Interviewer: Which surface of the target does this binder cover, and what are the two starting sequences?

Designer: The target is a YjgF-like protein from Clonostachys, and the surface in question is helical, with greasy patches set among charged residues. The binder is a nanobody, which reaches its target mainly through three loops.

Target: MANESSNENFPGRSQLTDLGVGCFNAPGYSTTFAKFANLSNAVTVPANATIIHITGQLGVNDEGELVAGPAQQLLQAFLNVEKNLLAAGARHGWKSVYKCVAYHSPDLNEERLQIYAGLIKEFCGSNKPSQTSVTVPTLWLGAYIEITVEAVVG

Starting binder: QVQLQESGGGLVQAGDSLRLSCAASGREILPYVMGWFRQAPGKEREFVAGISWTGSRTHYADFVKGRFTISRDNVKNTVYLQMNSLKPEDTAVYYCAARRDTDISTSPEEYDYWGQGTQVTVSS

The predicted pose of the binder on its target:
């Protein structure tokens, strides 16, 4: 179904609403932060949805080796999430994601956070899933990032 | 700081093809929208093609649609412009540019880093 509404009418209108997911922000700071960070502060999922849970994905290549370079490794983590979304029946990949949790290595800086935010925008498009980003003491293999998502089949 | 270096220009005949390359150094180009612009003598710099961070989105000026293809290799830190069916009016200095944003822009003032340019000359 084509998206007829614009952002100025209803901020929560997106491909996620076509899947029955509701996207909400309280007035004030939540709305400002949602626009800045390309997220929704709250999401609802229909009771009859088939929900996909994606195990945490690292930025590894097909040989299981970490991709060199922070930007390239972050991109690879997003691609690995998408591969498993497609395998589980999310035909539109990241556009079916309603929740994303990113675990960052402790050396996270403003540049890497901006790369992460840009990749969210590239992969999610107009969709604004709920999001959490935190730093953790270590990640497997010494990775920069680990990403887990929840999505709806369809 | 991103440093950009174009190559692959030269003198060709109408109908020929050329492939321009833009090698980047200093930083990974992945978090940049990349663009190609051109400037003929006495004319303003004009947009040719642009490509999003991952390559999922591209945009072309109307005058080059169907003849040129922009691509990027984020591992090699390089952007390409494949130019086919070249015409004398394609003669210009071609510039690679990088924009620290997610959206492709056709306005040169929106781009933060520029290469030195490579000359393309198409003889009639």
């Amino acid at each position: 179904m084509a998206n007829e509404s614009s952002n100025e009418n209803f901020p929560g209108r997106s491909q996620l609403t076509d899947l029955g997911v509701g996207c909400f922000n309280a007035p004030g700071y939540s709305t400002t932060f949602a626009k800045f960070a390309n997220l929704s502060n709250a999401v609802t999922v229909p009771a009859n949805a088939t929900i996909i849970h994606i195990t945490g994905q690292l930025g590894v290549n097909d040989e299981g080796e970490l991709v060199a370079g922070p930007a390239q490794q972050l991109l690879q983590a997003f691609l690995n999430v998408e591969k498993n979304l497609l395998a589980a029946g999310a035909r539109h990949g990241w556009k079916s994601v309603y929740k994303c949790v990113a675990y960052h290595s402790p050396d996270l800086n403003e540049e890497r956070l901006q790369i992460y935010a840009g990749l969210i925008k590239e992969f999610c498009g107009s969709n604004k899933p709920s999001q959490t980003s935190v730093t953790v003491p270590t990640l497997w293999l010494g990775a920069y990032i680990e990403i887990t998502v929840e999505a709806v089949v369809g | 700081q991103v440093q950009l270096q174009e190559s692959g220009g030269g003198l060709v005949q109408a109908g020929d093809s050329l492939r321009l390359s833009c090698a980047a150094s200093g930083r990974e180009i992945l978090p940049y929208v990349m663009g190609w612009f051109r400037q003929a003598p006495g004319k303003e710099r004009e947009f040719v093609a642009g490509i999003s961070w991952t390559g999922s989105r591209t945009h072309y000026a109307d005058f080059v649609k169907g003849r040129f293809t922009i691509s990027r290799d984020n591992v090699k830190n390089t952007v390409y412009l494949q130019m086919n069916s070249l015409k004398p009016e394609d003669t210009a200095v071609y510039y690679c540019a990088a924009r620290r944003d997610t959206d492709i822009s056709t306005s040169p003032e929106e781009y933060d880093y520029w290469g030195q340019g490579t000359q393309v000359t198409v003889s009639s």

Numbering runs straight along each chain. On the target, the surface includes A71, Q72 and L75 on one helical stretch and residues between E111 and F123 on another. Structures and outcomes alike are computed predictions, with no laboratory confirmation behind them. For the starting design, the prediction gives no dependable placement on the target.

Interviewer: Start with R100A, in the binder's third loop. Would the binder bind better or worse after that edit?

Designer: Worse, by prediction, so the starting design stays the best design so far. Neither R100 nor A100 has a reliably placed contact, so the contacts can't explain the drop. Alanine does remove a long, positively charged side chain, which may matter.

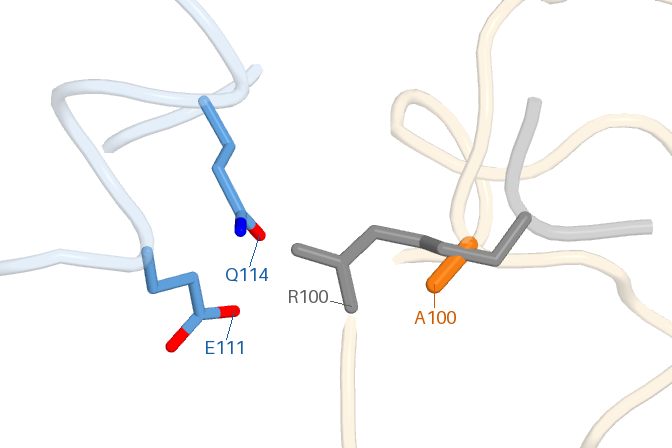
Close-up of R100A near target residues E111 and Q114, with the old side chain in gray, the new one in orange and the target in blue. These views use one predicted model apiece and draw its polar contacts as dashes; the description keeps to bonds found in a majority of the models.

Interviewer: Next is T54I, in the second loop. Does it make this a better binder?

Designer: Yes, it is predicted to. T54 has no dependable contact to compare. I54 sits against the target's E122 and F123, and its backbone hydrogen-bonds to E122. Isoleucine is greasier than threonine, which probably suits F123. I54 is carried forward.

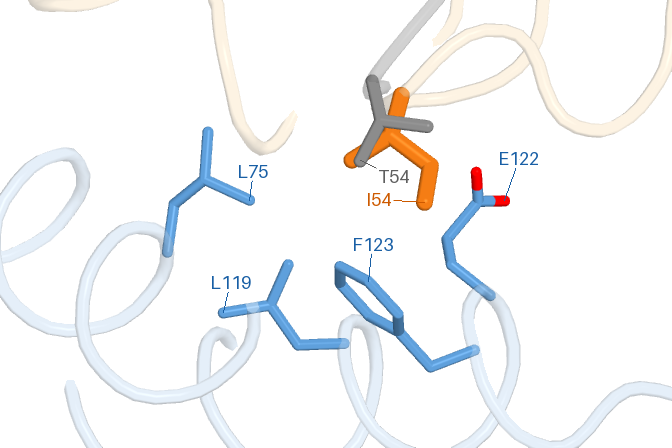
Close-up of T54I near target residues L75, L119, E122 and F123.

Interviewer: I only have budget for variants that improve binding. Does R27K+I54L+S56D qualify?

Designer: It doesn't; predicted binding goes down, and by a lot. In the best design so far, R27 in the first loop forms a salt bridge with the target's E111, I54 rests on E122 and F123, and S56 hydrogen-bonds to E122. The mutant has no trustworthy pose, so none of these contacts can be counted on. One likely problem is D56, which would put a negative charge near the negative E122, but the three edits come together and the blame can't be divided. The best design so far keeps R27, I54 and S56.

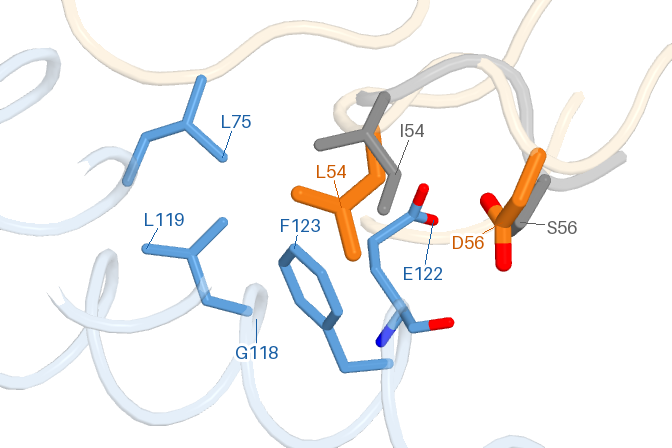
Close-up of I54L and S56D, laid onto the earlier design's pose, near target residues L75, G118, L119, E122 and F123.

Interviewer: I'm deciding whether to order P31G, in the first loop. Is it better or worse than the best design so far?

Designer: Worse; predicted binding drops far. P31 lies against the target's I115, and with G31 the interface is no longer placed with confidence. Glycine has no side chain to offer I115, which may be the cost in this setting. P31 stays.

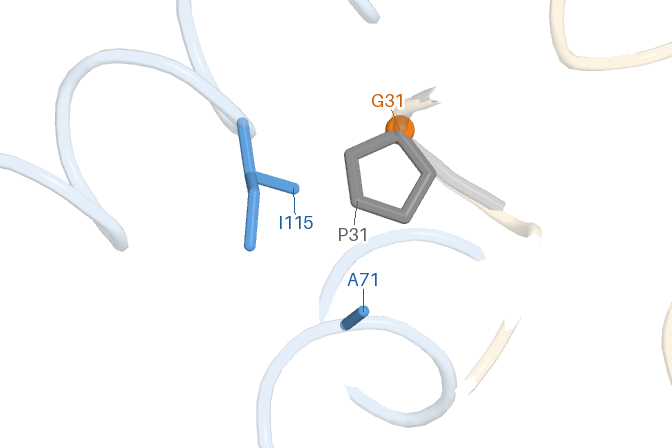
Close-up of P31G near target residues A71 and I115.

Interviewer: Could I trouble you to assess W53H, in the second loop? Does it give a better or a worse binder?

Designer: A much worse one, according to the prediction. W53 covers I115, G118, L119 and E122 on the target, and its backbone hydrogen-bonds to E122. With H53, no reliable arrangement remains. Histidine is smaller and more polar than tryptophan, so in this version of the loops it perhaps covers the greasy patch less well. W53 stays.

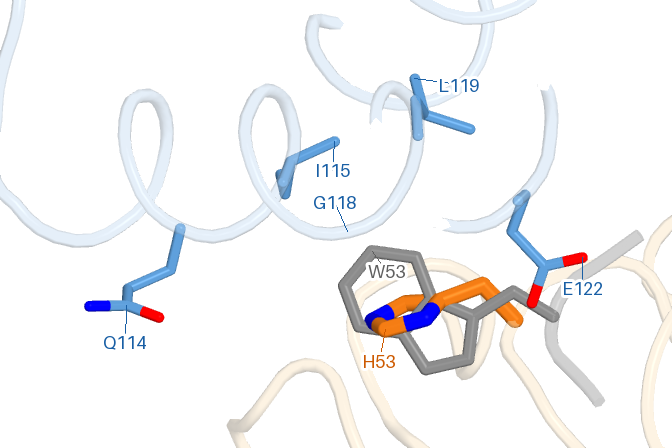
Close-up of W53H near target residues Q114, I115, G118, L119 and E122.

Interviewer: If S105L, in the third loop, were the only difference from the best design so far, would binding remain the same?

Designer: Yes, it is predicted to stay about the same. Neither S105 nor L105 holds a steady contact with the target, so the greasier side chain probably has nothing there to grip. The best design so far keeps S105.

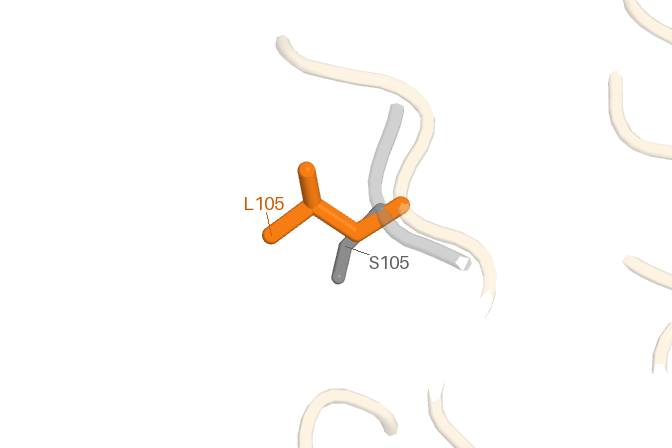
Close-up of S105L, with no target residue close enough to be drawn.

Interviewer: And T102V, also in the third loop: better or worse?

Designer: Far worse, the prediction says. T102 touches the target's K121 and hydrogen-bonds to it; V102 leaves no confident interface. Valine is close to threonine in size but lacks the hydroxyl, so it can't make that side-chain hydrogen bond, a plausible reason for the loss. T102 stays.

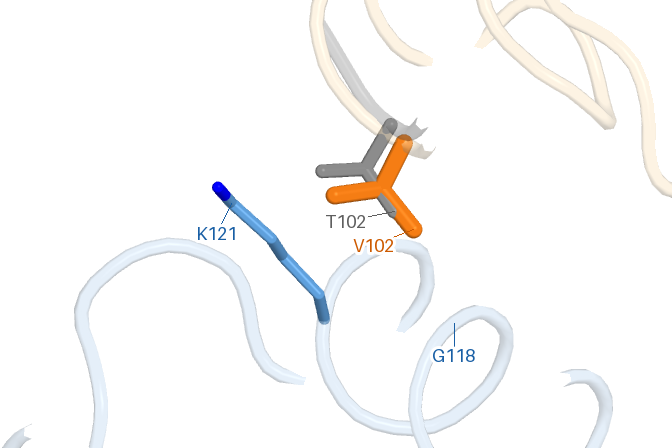
Close-up of T102V near target residues G118 and K121.

Interviewer: Does D103F, one residue along, make this a better binder?

Designer: No, a far worse one is expected. D103 forms a salt bridge with the target's K121. Phenylalanine is uncharged and can't replace that pairing, and the mutant has no well-defined pose. D103 stays.

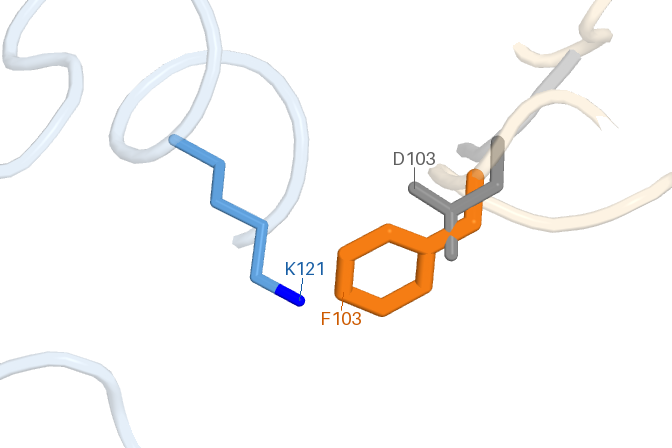
Close-up of D103F near target residue K121.

Interviewer: Back to the second loop. Does T58I qualify for a budget that covers only improvements?

Designer: It qualifies; predicted binding goes up. Yet neither T58 nor I58 has a steady contact with the target. Elsewhere, L30 gains contact with the target's Q72, while E28 loses a hydrogen bond to the backbone of A71. That mixed exchange doesn't clearly explain the gain. I58 is carried forward with I54.

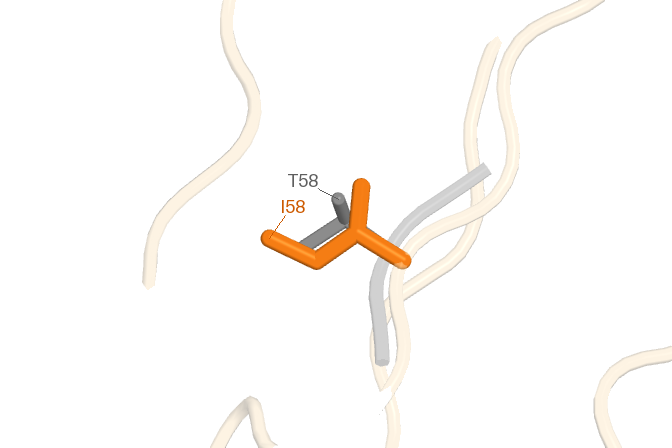
Close-up of T58I, with no target residue close enough to be drawn.

Interviewer: Now P31G+W53H+T102S on that design. Would you order it over the best design so far?

Designer: Yes; binding is predicted to improve by a large margin. G31's backbone now hydrogen-bonds to Q114, where P31 touched I115. H53 keeps the backbone hydrogen bond to E122 and its contact with G118, but gives up W53's contacts with I115 and L119. S102 still touches K121, without T102's hydrogen bond.

Around them, E28 gains contact with A71 and a backbone hydrogen bond to E111. R27 still touches E111 but loses its salt bridge, and L30 lets go of Q72 and L75.

P31G and W53H each looked harmful alone, though that was before T58I was in place. The loops may be settling into a different arrangement together, and no single edit can take the credit. All three are carried forward.

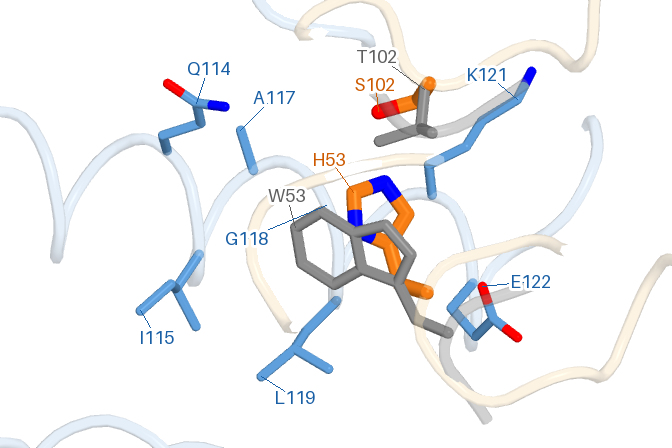
Close-up of W53H and T102S near target residues Q114, I115, A117, G118, L119, K121 and E122.

Interviewer: Could you assess L30M+I54V+D103E, one edit in each loop? Better or worse?

Designer: A far worse binder, by prediction. L30 touches A71 and I115, I54 reaches L75, E122 and F123, and D103 pairs with K121. The mutant keeps no dependable version of these. Valine is smaller than isoleucine and may fill the greasy spot less fully, but the edits aren't separated, so that remains a guess. L30, I54 and D103 stay.

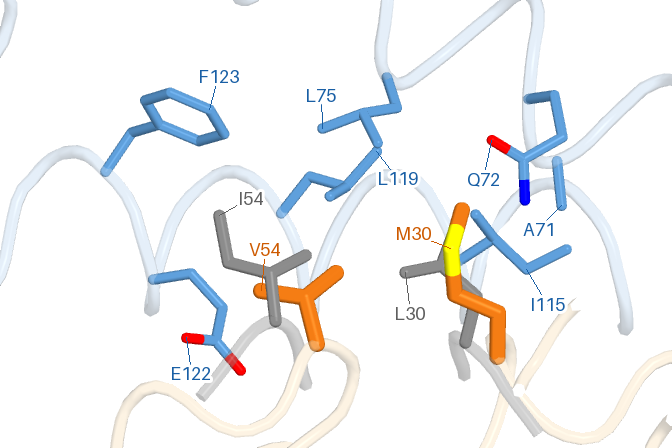
Close-up of L30M and I54V near target residues A71, Q72, L75, I115, L119, E122 and F123.

Interviewer: If H53W+R100D+S102T were the only difference from the best design so far, would binding remain the same?

Designer: No, it is predicted to decrease sharply. H53 touches G118 and its backbone bonds to E122, R100 touches and hydrogen-bonds to Q114, and S102 touches K121. None of this survives in a trusted pose. R100D reverses a charge, which could contribute, but the trio can't be untangled. H53, R100 and S102 stay.

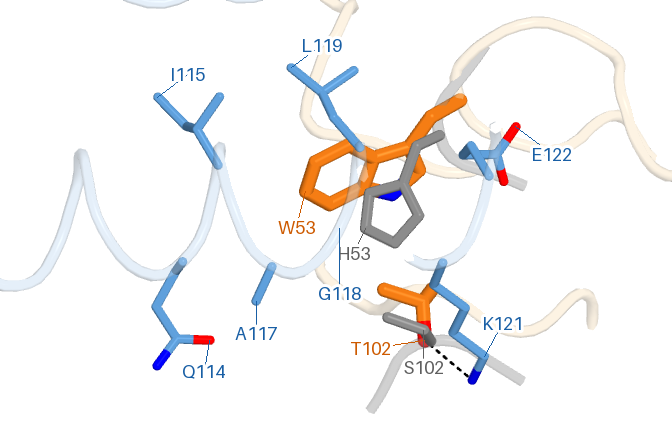
Close-up of H53W and S102T near target residues Q114, I115, A117, G118, L119, K121 and E122.

Interviewer: Here is R100A again, now on the current design. Better or worse?

Designer: Neither; it should be similar. A100 still touches Q114 but loses R100's hydrogen bond, as expected for a side chain with no polar group. S102 and D103 also lose their contacts with K121. Those losses would suggest a weaker binder, so the contacts don't explain the flat prediction. R100 stays.

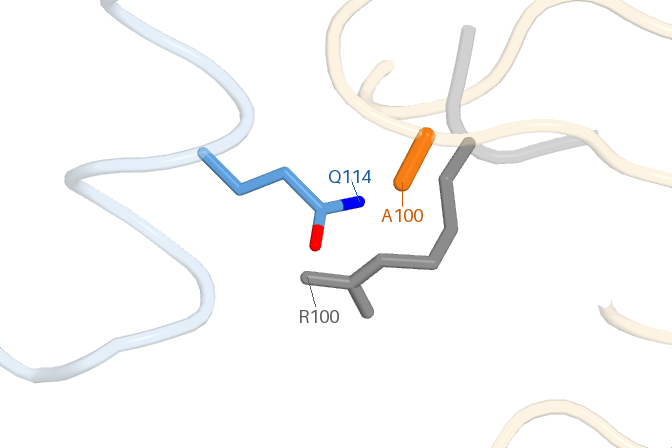
Close-up of R100A near target residue Q114.

Interviewer: Does S52T, in the second loop, make it a better binder?

Designer: No, it's predicted to be no different. S52 and T52 both hydrogen-bond to E122, probably because both carry a hydroxyl. H53 also gains a hydrogen bond to E122, without a predicted benefit. S52 stays.

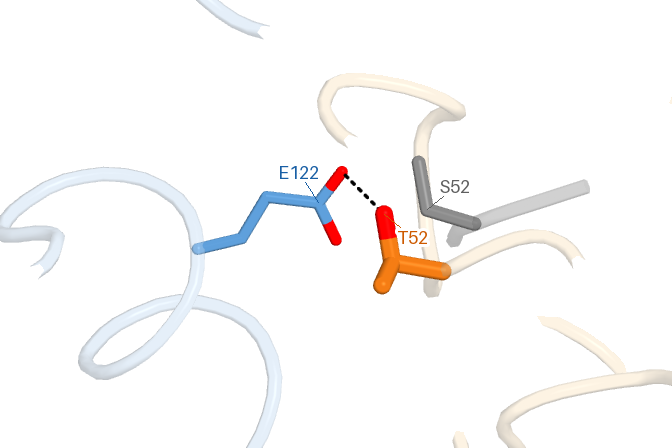
Close-up of S52T near target residue E122.

Interviewer: Last, S105L on the current design. Does it qualify as an improvement?

Designer: It doesn't; predicted binding is flat. As before, neither side chain has a steady contact with the target, so a swap here likely has little to act on. S105 stays.

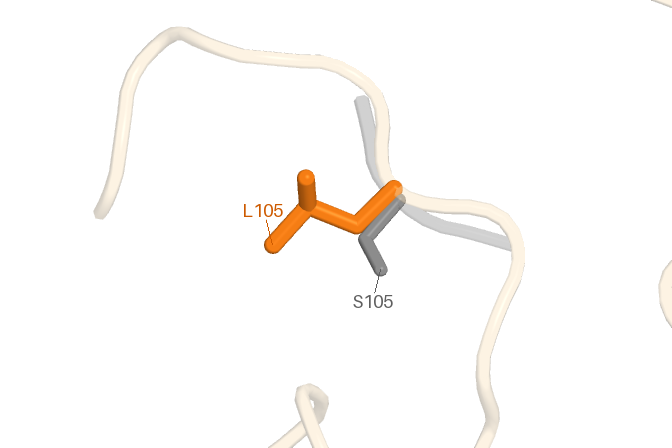
Close-up of S105L on the current design, with no target residue close enough to be drawn.

Interviewer: So which design finishes as the best overall?

Designer: The one carrying P31G, W53H, T54I, T58I and T102S. It is predicted to be far better than the start, with a confidently placed interface.

Final binder: QVQLQESGGGLVQAGDSLRLSCAASGREILGYVMGWFRQAPGKEREFVAGISHIGSRIHYADFVKGRFTISRDNVKNTVYLQMNSLKPEDTAVYYCAARRDSDISTSPEEYDYWGQGTQVTVSS

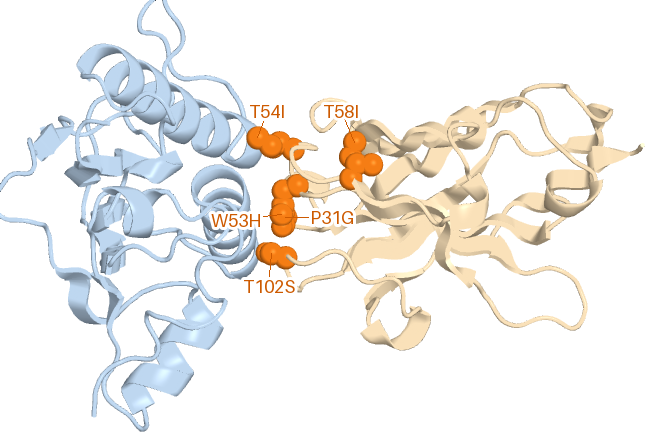
The whole final complex, with the target in pale blue, the binder in pale orange and the side chains that differ from the start as orange spheres.

Interviewer: What does this target want from a binder?

Designer: The predictions favor a second loop gathered around E122. Isoleucine at 54 is the clearest single gain there, giving L75 and F123 a greasy partner. Small hydroxyl side chains at 52 and 56 hydrogen-bond to E122, and R57 adds a salt bridge to it. An acid at 56 looks risky, though it was only tried in company.

In the first loop, R27 and E28 work near E111, and L30 covers A71 and I115. G31 and H53 are favored only as part of the set that includes S102; alone, on an earlier design, each is predicted to hurt.

In the third loop, 102 favors a small hydroxyl side chain over valine, and 103 favors aspartate, facing K121, over phenylalanine. Still, the late R100A mutant loses both K121 contacts at no predicted cost, so their weight is uncertain. R100 reaches Q114, but alanine there is worse on the start and neutral later.

Isoleucine at 58 helps for reasons the contacts don't show, and leucine at 105 offers nothing. The broader caution is to retest an edit when its neighbours change, because its predicted effect can change with them.